Scientist: A phenylalanine sits in a helix near the end of our target, the CheW protein from Halanaerobium. The target sequence is: MATTQERLDLDDAKNQNGKKHGQTQYIVFNIGEEEYGIEIEYTREIIKSAQITNVPNTDEHVVGVINLRGIIVPVVDLHSRFEIDQDSGSFDEDEQRTITVEVNNMLLGIQVDHIEGIVWLEEDSITPAPDVESNLRQDYLRGVCARDEDHLLILLDLEKTLFTQ

The starting nanobody is: EVQLVESGGGLVQPGGSLTLSCAASGFTRYPFEMAWYRQAPGKKRELVAGILRSGRTGYMDSVKGRFTISRDNAKNSVYLQMNSLRAEDTAVYYCAAIFFSFYFEIYWGQGTLVTVSS

This is the structural model for those sequences.
Amino acid sequence: MATTQERLDLDDAKNQNGKKHGQTQYIVFNIGEEEYGIEIEYTREIIKSAQITNVPNTDEHVVGVINLRGIIVPVVDLHSRFEIDQDSGSFDEDEQRTITVEVNNMLLGIQVDHIEGIVWLEEDSITPAPDVESNLRQDYLRGVCARDEDHLLILLDLEKTLFTQ
Amino acid sequence: EVQLVESGGGLVQPGGSLTLSCAASGFTRYPFEMAWYRQAPGKKRELVAGILRSGRTGYMDSVKGRFTISRDNAKNSVYLQMNSLRAEDTAVYYCAAIFFSFYFEIYWGQGTLVTVSS
Repeated sequence: MATTQERLDLDDAKNQNGKKHGQTQYIVFNIGEEEYGIEIEYTREIIKSAQITNVPNTDEHVVGVINLRGIIVPVVDLHSRFEIDQDSGSFDEDEQRTITVEVNNMLLGIQVDHIEGIVWLEEDSITPAPDVESNLRQDYLRGVCARDEDHLLILLDLEKTLFTQ
Repeated sequence: EVQLVESGGGLVQPGGSLTLSCAASGFTRYPFEMAWYRQAPGKKRELVAGILRSGRTGYMDSVKGRFTISRDNAKNSVYLQMNSLRAEDTAVYYCAAIFFSFYFEIYWGQGTLVTVSS
């Protein structure tokens, strides 16, 4: 079966900061059955989650750390923050990935259940402040974009999702 | 309020050594990580070395084997020993304290300049 056809070269996208002609590039991924997107500008690498090293701590949202070329990078899981059951996903464990991002001068990883790919979105196709049936806080949202009649792509504001204001 | 004050920067010859210090105050809880970042003119700030609450350390590839991060909990201080310095190590070095519970919080020092030139 054919896979993604509109995948852009990651190096080329990063040279343009994932922006051109009123469009912004997003990496699309799943947490549970829901689709989420973040701006490619924030992403650095995608790695297999099997590289995560568990660390002893009491923070329920930290899965562990990864060693990114010698740098220790914390990895977070957003299931509980988004009030999504760990059992609700239909993806195999070997589909799990960690997307490393840089936000507020900090490198960190986001563990996701599956990565759909990288897409270009028209800025005017993004609807802010949507009425989405979820427990997601409105300030976590950059907006939503309709994927088709039955599916929404939820675009995250990473800074508000991951850092205190 | 958390405060971080860096010191120990200066001018040094290539191959030389410097020890950076970061004095921390105002912690109401133990940070998840203490780290050193650096920023050269016109470049993005980059993570150089980190030390976790557990004591585990990590380093960027270009400084591994030359730089050592350490801490002294009695003095609330974090150190970066920099050996075999190179011109490309020239930057403003920032101490950072990273707290994590439900959200990340990061606090920065004001920075200390390290210049490596002959």

Colleague: Every structure and binding effect we discuss is computed rather than measured. Residues are numbered sequentially along each chain, not by an antibody scheme. Each step changes the template, the best nanobody so far.

Scientist: How does Ile106Thr, in CDR3, compare with the starting template?

Colleague: It falls short in predicted affinity. The side chain becomes smaller and more polar, but neither version has a reliable pose, so contacts cannot say why.

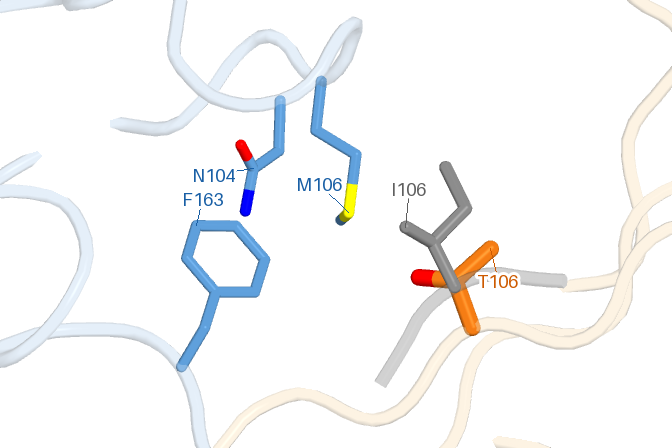
Ile106Thr, with the old side chain gray, the new one orange, and target residues Asn104, Met106 and Phe163 blue. The close-ups each come from a single predicted structure, whose polar contacts are dashed; a bond that most other predictions lack is treated as absent in the text.

Scientist: Imagine the template with only Leu52Tyr/Ser101Met. How would its affinity compare?

Colleague: Lower, by prediction. Both side chains grow, one in CDR2 and one in CDR3, and the binder's placement stays uncertain.

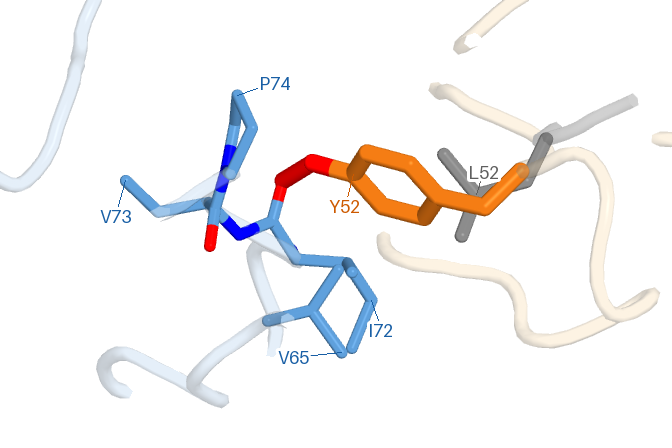
Leu52Tyr with target Val65, Ile72 and Pro74.

Scientist: Does Phe100Trp/Ser101Arg hurt or help?

Colleague: It hurts predicted binding. CDR3 gains a larger ring and a positive charge, with no dependable structure to show whether either is at fault.

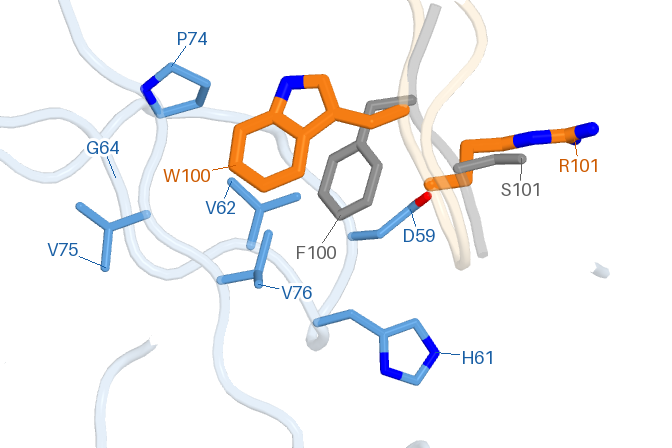
Phe100Trp/Ser101Arg with target Asp59, His61, Val62 and Pro74.

Scientist: How does Gly58Leu measure up?

Colleague: It trails the template in the predictions. A flexible CDR2 glycine becomes bulky, and the pose remains unresolved.

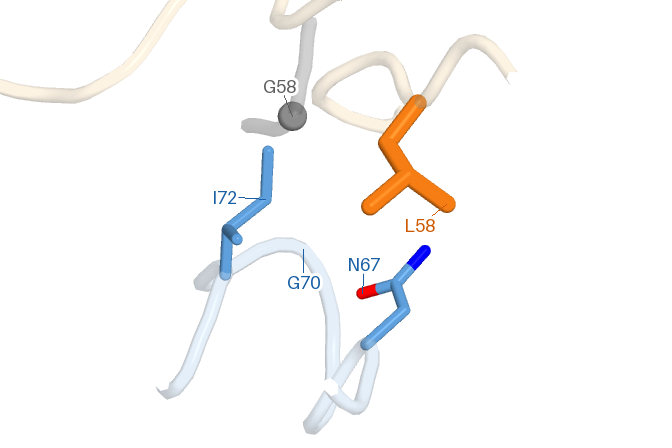
Gly58Leu with target Asn67, Gly70 and Ile72.

Scientist: Suppose the change is Phe102Ser/Tyr103Asp.

Colleague: Expected affinity is lower. Two CDR3 aromatics become small polar residues, again without trustworthy contacts to interpret. The starting design is still the template.

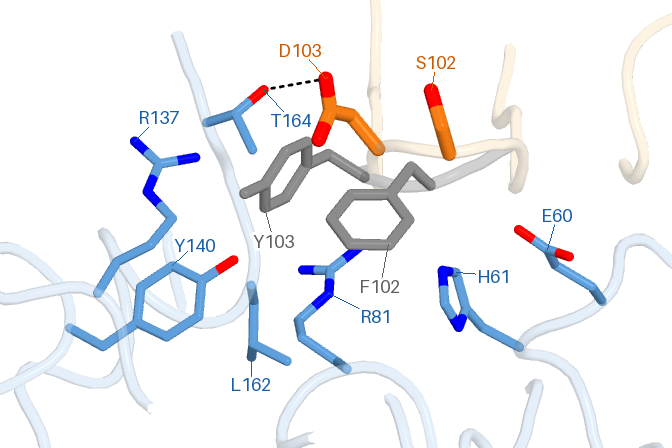
Phe102Ser/Tyr103Asp with target His61, Arg81, Tyr140 and Thr164.

Scientist: Say whether Phe104Ile hurts or helps.

Colleague: It helps predicted binding greatly and becomes the template. The binder now has a well-defined pose, with its CDR3 Ile104 nestled against target Met106, Leu108, Leu162 and Phe163. It also makes a backbone-to-backbone hydrogen bond with that Leu162. A compact, branched side chain probably fits this hydrophobic patch better than a broad ring, letting the backbones meet.

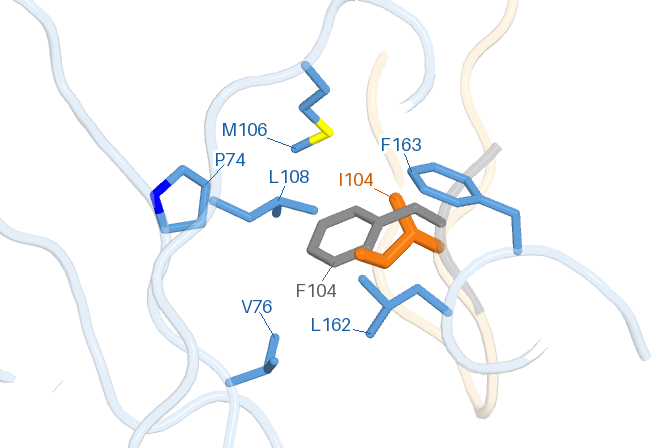
Phe104Ile with target Met106, Leu108, Leu162 and Phe163.

Scientist: How does Arg53Tyr compare with this new template?

Colleague: It falls far short in predicted affinity. Arg53, in CDR2, only grazes target Asn57 and Thr58, yet with tyrosine the pose becomes uncertain. A flexible polar chain may suit that loop better than a ring, though such light contact hardly explains so large a loss.

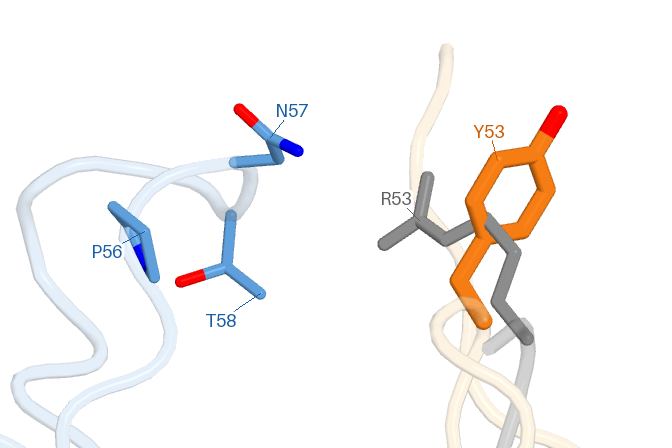
Arg53Tyr with target Pro56, Asn57 and Thr58.

Scientist: Picture a version differing only by Phe32Val/Phe102Glu.

Colleague: Its computed affinity is much lower, and it has no reliable pose. In the template, CDR1's Phe32 lies against target Val55, Val62, Val65 and Pro74, while binder Phe102 rests on target Arg81 and hydrogen-bonds to it through the backbone. Valine may be too short for that hydrophobic surface, but this step cannot separate the two changes.

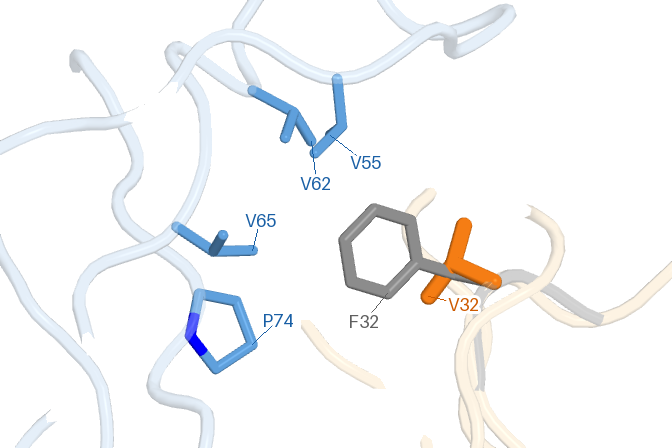
Phe32Val, laid onto the earlier design's pose, with target Val55, Val62, Val65 and Pro74.

Scientist: Does Gly58Tyr help or hurt?

Colleague: It hurts badly in the model. Binder Gly58 just brushes target Gly70 and Ile72, and tyrosine leaves the pose unsettled. There may be little room for a side chain here.

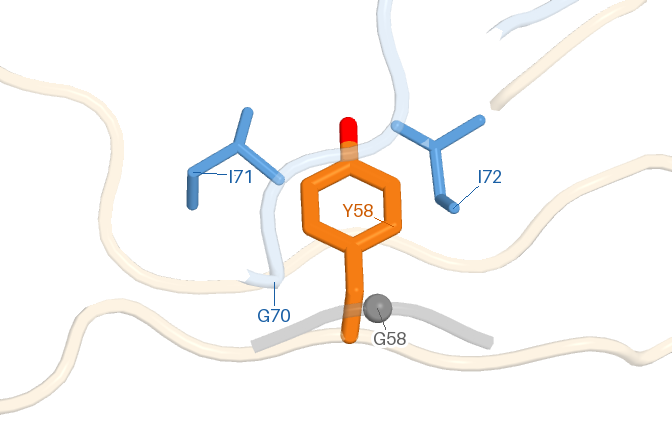
Gly58Tyr with target Gly70, Ile71 and Ile72.

Scientist: Where does Gly58Met/Ser101His stand against the template?

Colleague: Far below it in predicted affinity. The methionine does reach target Ile71 and Ile72, but the histidine only skims target His61, to which the serine's backbone was hydrogen-bonded. Binder Tyr59 and Tyr103 lose hydrogen bonds to the backbones of target Gly70 and Thr164, respectively, and binder Phe32 leaves target Val65. The added bulk seems to buy local contact at the expense of the wider fit.

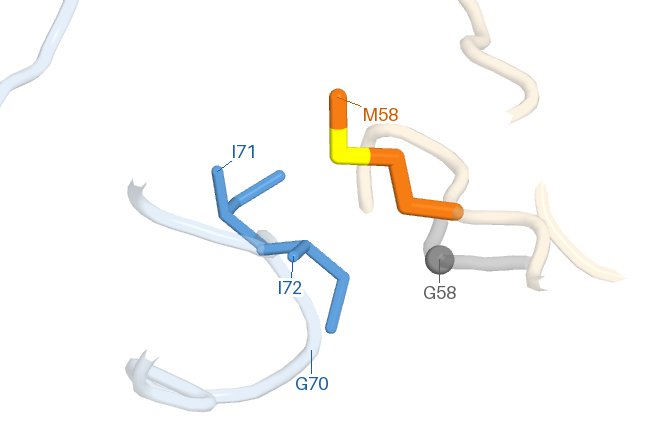
Gly58Met with target Gly70, Ile71 and Ile72.

Scientist: What would affinity be with Leu52Ala/Ser101Asn?

Colleague: Much lower, the model suggests, with no clear pose. Alanine removes most of the leucine that covers target Ile72, and asparagine may disturb the serine's backbone bond to target His61. Either could be responsible.

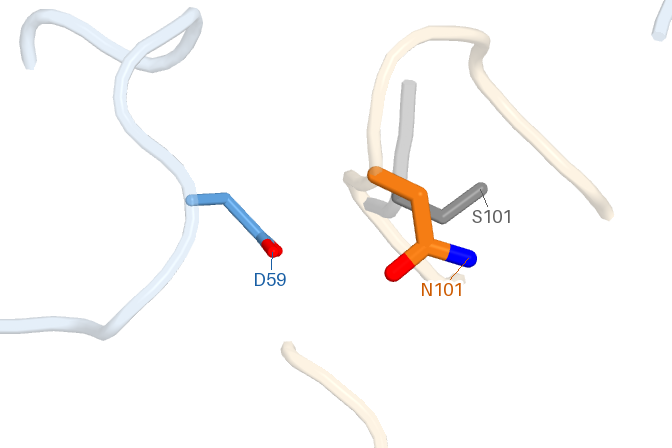
Ser101Asn with target Asp59.

Scientist: Is Ile104His/Ile106Ala a help or a hindrance?

Colleague: A severe hindrance to predicted binding. Both isoleucines press against target Met106 and Phe163, and binder Ile104 also meets target Leu108 and Leu162. The variant cannot be placed reliably, plausibly because a polar ring and a methyl group cover this greasy patch poorly.

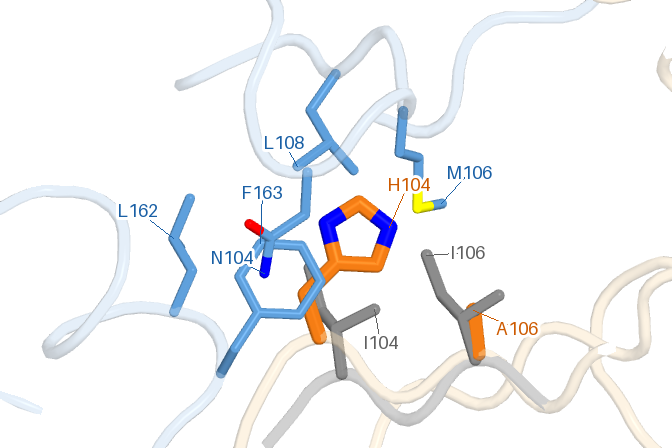
Ile104His/Ile106Ala, laid onto the earlier design's pose, with target Met106, Leu108, Leu162 and Phe163.

Scientist: How does Phe102Ser/Tyr103Pro compare?

Colleague: It is predicted to bind far more weakly. The serine hydrogen-bonds to target Arg81 but lacks the ring's packing. Proline keeps the tyrosine's contact with target Phe163, Thr164 and Gln165, yet loses its packing against Arg81 and Tyr140 and its hydrogen bonds to Arg137, Tyr140 and the Thr164 backbone. Binder Phe100 gains a backbone bond to target Asp59, but both it and binder Ile104 leave target Leu108, suggesting a shifted loop.

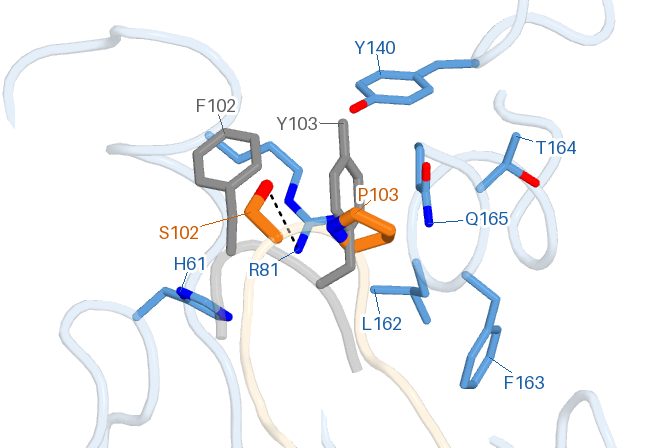
Phe102Ser/Tyr103Pro with target Arg81, Tyr140, Phe163 and Thr164.

Scientist: Imagine Leu52Asn/Thr57Phe as the only difference.

Colleague: Modelled affinity is much lower, and the pose is uncertain. In the template's CDR2, Leu52 leans on target Ile72, which binder Thr57 scarcely reaches. A polar amide is probably a poor partner for that isoleucine, though the new ring could also crowd it.

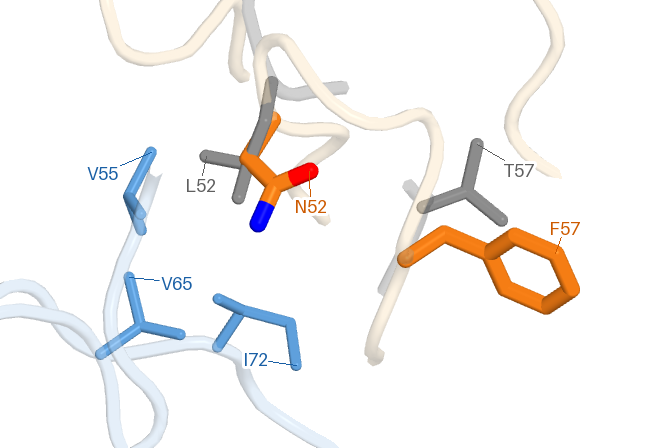
Leu52Asn/Thr57Phe with target Val55, Val65 and Ile72.

Scientist: Does Phe100Leu/Phe102His hurt or help?

Colleague: It hurts predicted binding greatly. Binder Phe100 spans target Asp59, Val62, Pro74, Val76, Met106 and Leu108, of which leucine keeps only Val62 and Pro74. The histidine picks up target His61, while binder Tyr103 loses its hold on target Arg137 and Tyr140. Leucine may underfill the site, but its effect is not isolated.

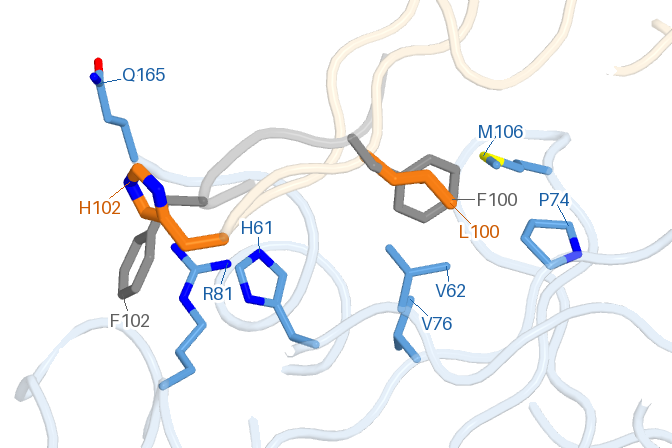
Phe100Leu/Phe102His with target His61, Val62, Pro74, Val76 and Arg81.

Scientist: How does Phe32Val fare alone?

Colleague: It falls far short in the predictions. This change is enough to unsettle the pose, which suggests the ring is needed to bridge target Val55, Val62, Val65 and Pro74. The template still carries only Phe104Ile.

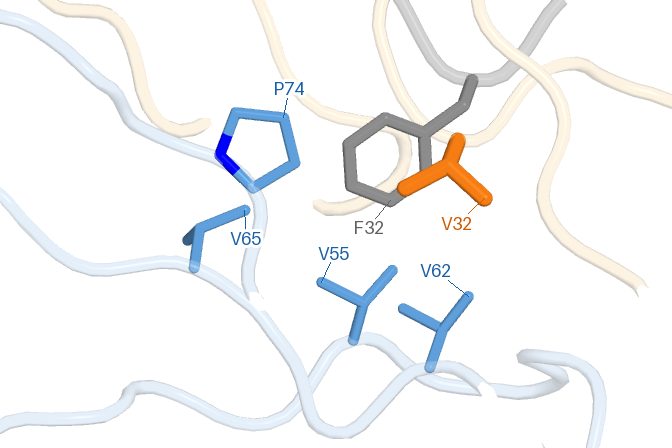
Phe32Val with target Val55, Val62, Val65 and Pro74.

Scientist: Suppose it also carries Phe102Gly/Ile106Leu.

Colleague: Predicted affinity is much higher, and both changes join the template. Glycine gives up the ring's contact with target Arg81 but keeps the backbone hydrogen bond. Leucine stays on target Met106 and leaves Phe163. Binder Phe100 also loses target Met106 and Leu108, and binder Tyr103 loses target Arg81, so the contacts do not explain the gain. Glycine may let the loop turn with less strain, but neither change can claim the credit alone.

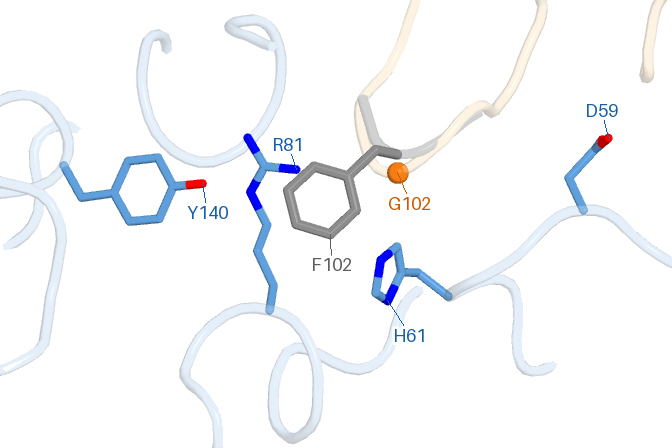
Phe102Gly with target Asp59, His61, Arg81 and Tyr140.

Scientist: Say whether Ser54Asp/Arg56Leu hurts or helps.

Colleague: It helps predicted binding, and both CDR2 changes are kept. The serine has no lasting target contact, and aspartate only brushes target Val55. Leucine sits against target Ile72, as arginine does, and may be the better match for that nonpolar side chain. The pair also makes the loop less positive, and these effects cannot be separated.

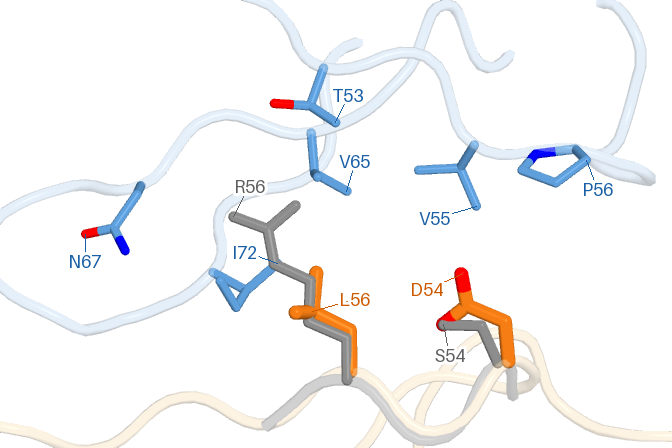
Ser54Asp/Arg56Leu with target Val55, Val65 and Ile72.

Scientist: Which design is best overall?

Colleague: The one carrying Ser54Asp/Arg56Leu/Phe102Gly/Phe104Ile/Ile106Leu, which has a confidently modelled interface and is predicted to bind far better than the start: EVQLVESGGGLVQPGGSLTLSCAASGFTRYPFEMAWYRQAPGKKRELVAGILRDGLTGYMDSVKGRFTISRDNAKNSVYLQMNSLRAEDTAVYYCAAIFFSGYIELYWGQGTLVTVSS

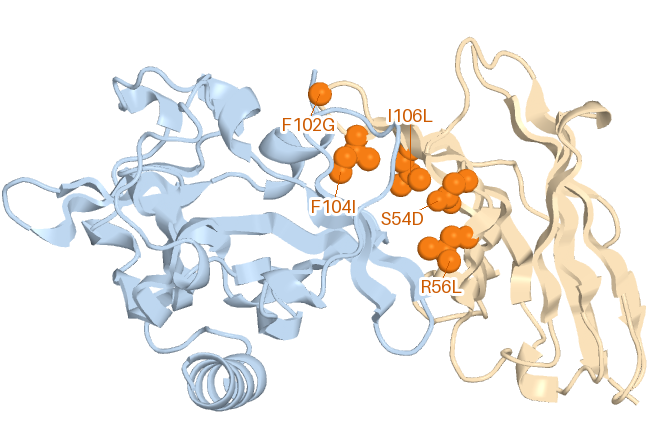
The whole final complex, with the target pale blue, the binder pale orange and side chains that differ from the start as orange spheres.

Scientist: So what does this target want from a binder?

Colleague: The predictions favor hydrophobic side chains of the right size and shape. The clearest cases are binder Ile104, against target Met106, Leu108, Leu162 and Phe163, and binder Phe32, over target Val62, Val65 and Pro74. Paired changes give less direct support to binder Phe100 over target Val62, Pro74 and Val76, binder Leu52 and Leu56 around target Ile72, binder Leu106 on target Met106, and binder Tyr103 along the target's last residues.

They also favor close approach of the backbone, with hydrogen bonds from binder Tyr59, Ser101, Gly102 and Ile104 to target Gly70, Asp59, Arg81 and Leu162, respectively. Binder Gly58 is best left small, and binder Arg53, which ends up bonded to the backbone of target Asn57, is preferred to tyrosine.

On the binder, the predictions argue against bulk at 58, phenylalanine at 104 and valine at 32, and more tentatively against enlarging 101 or shrinking 52, 100 or 103. Added contact at one position is no guarantee of better predicted binding, so judge each change by the fit of the whole interface.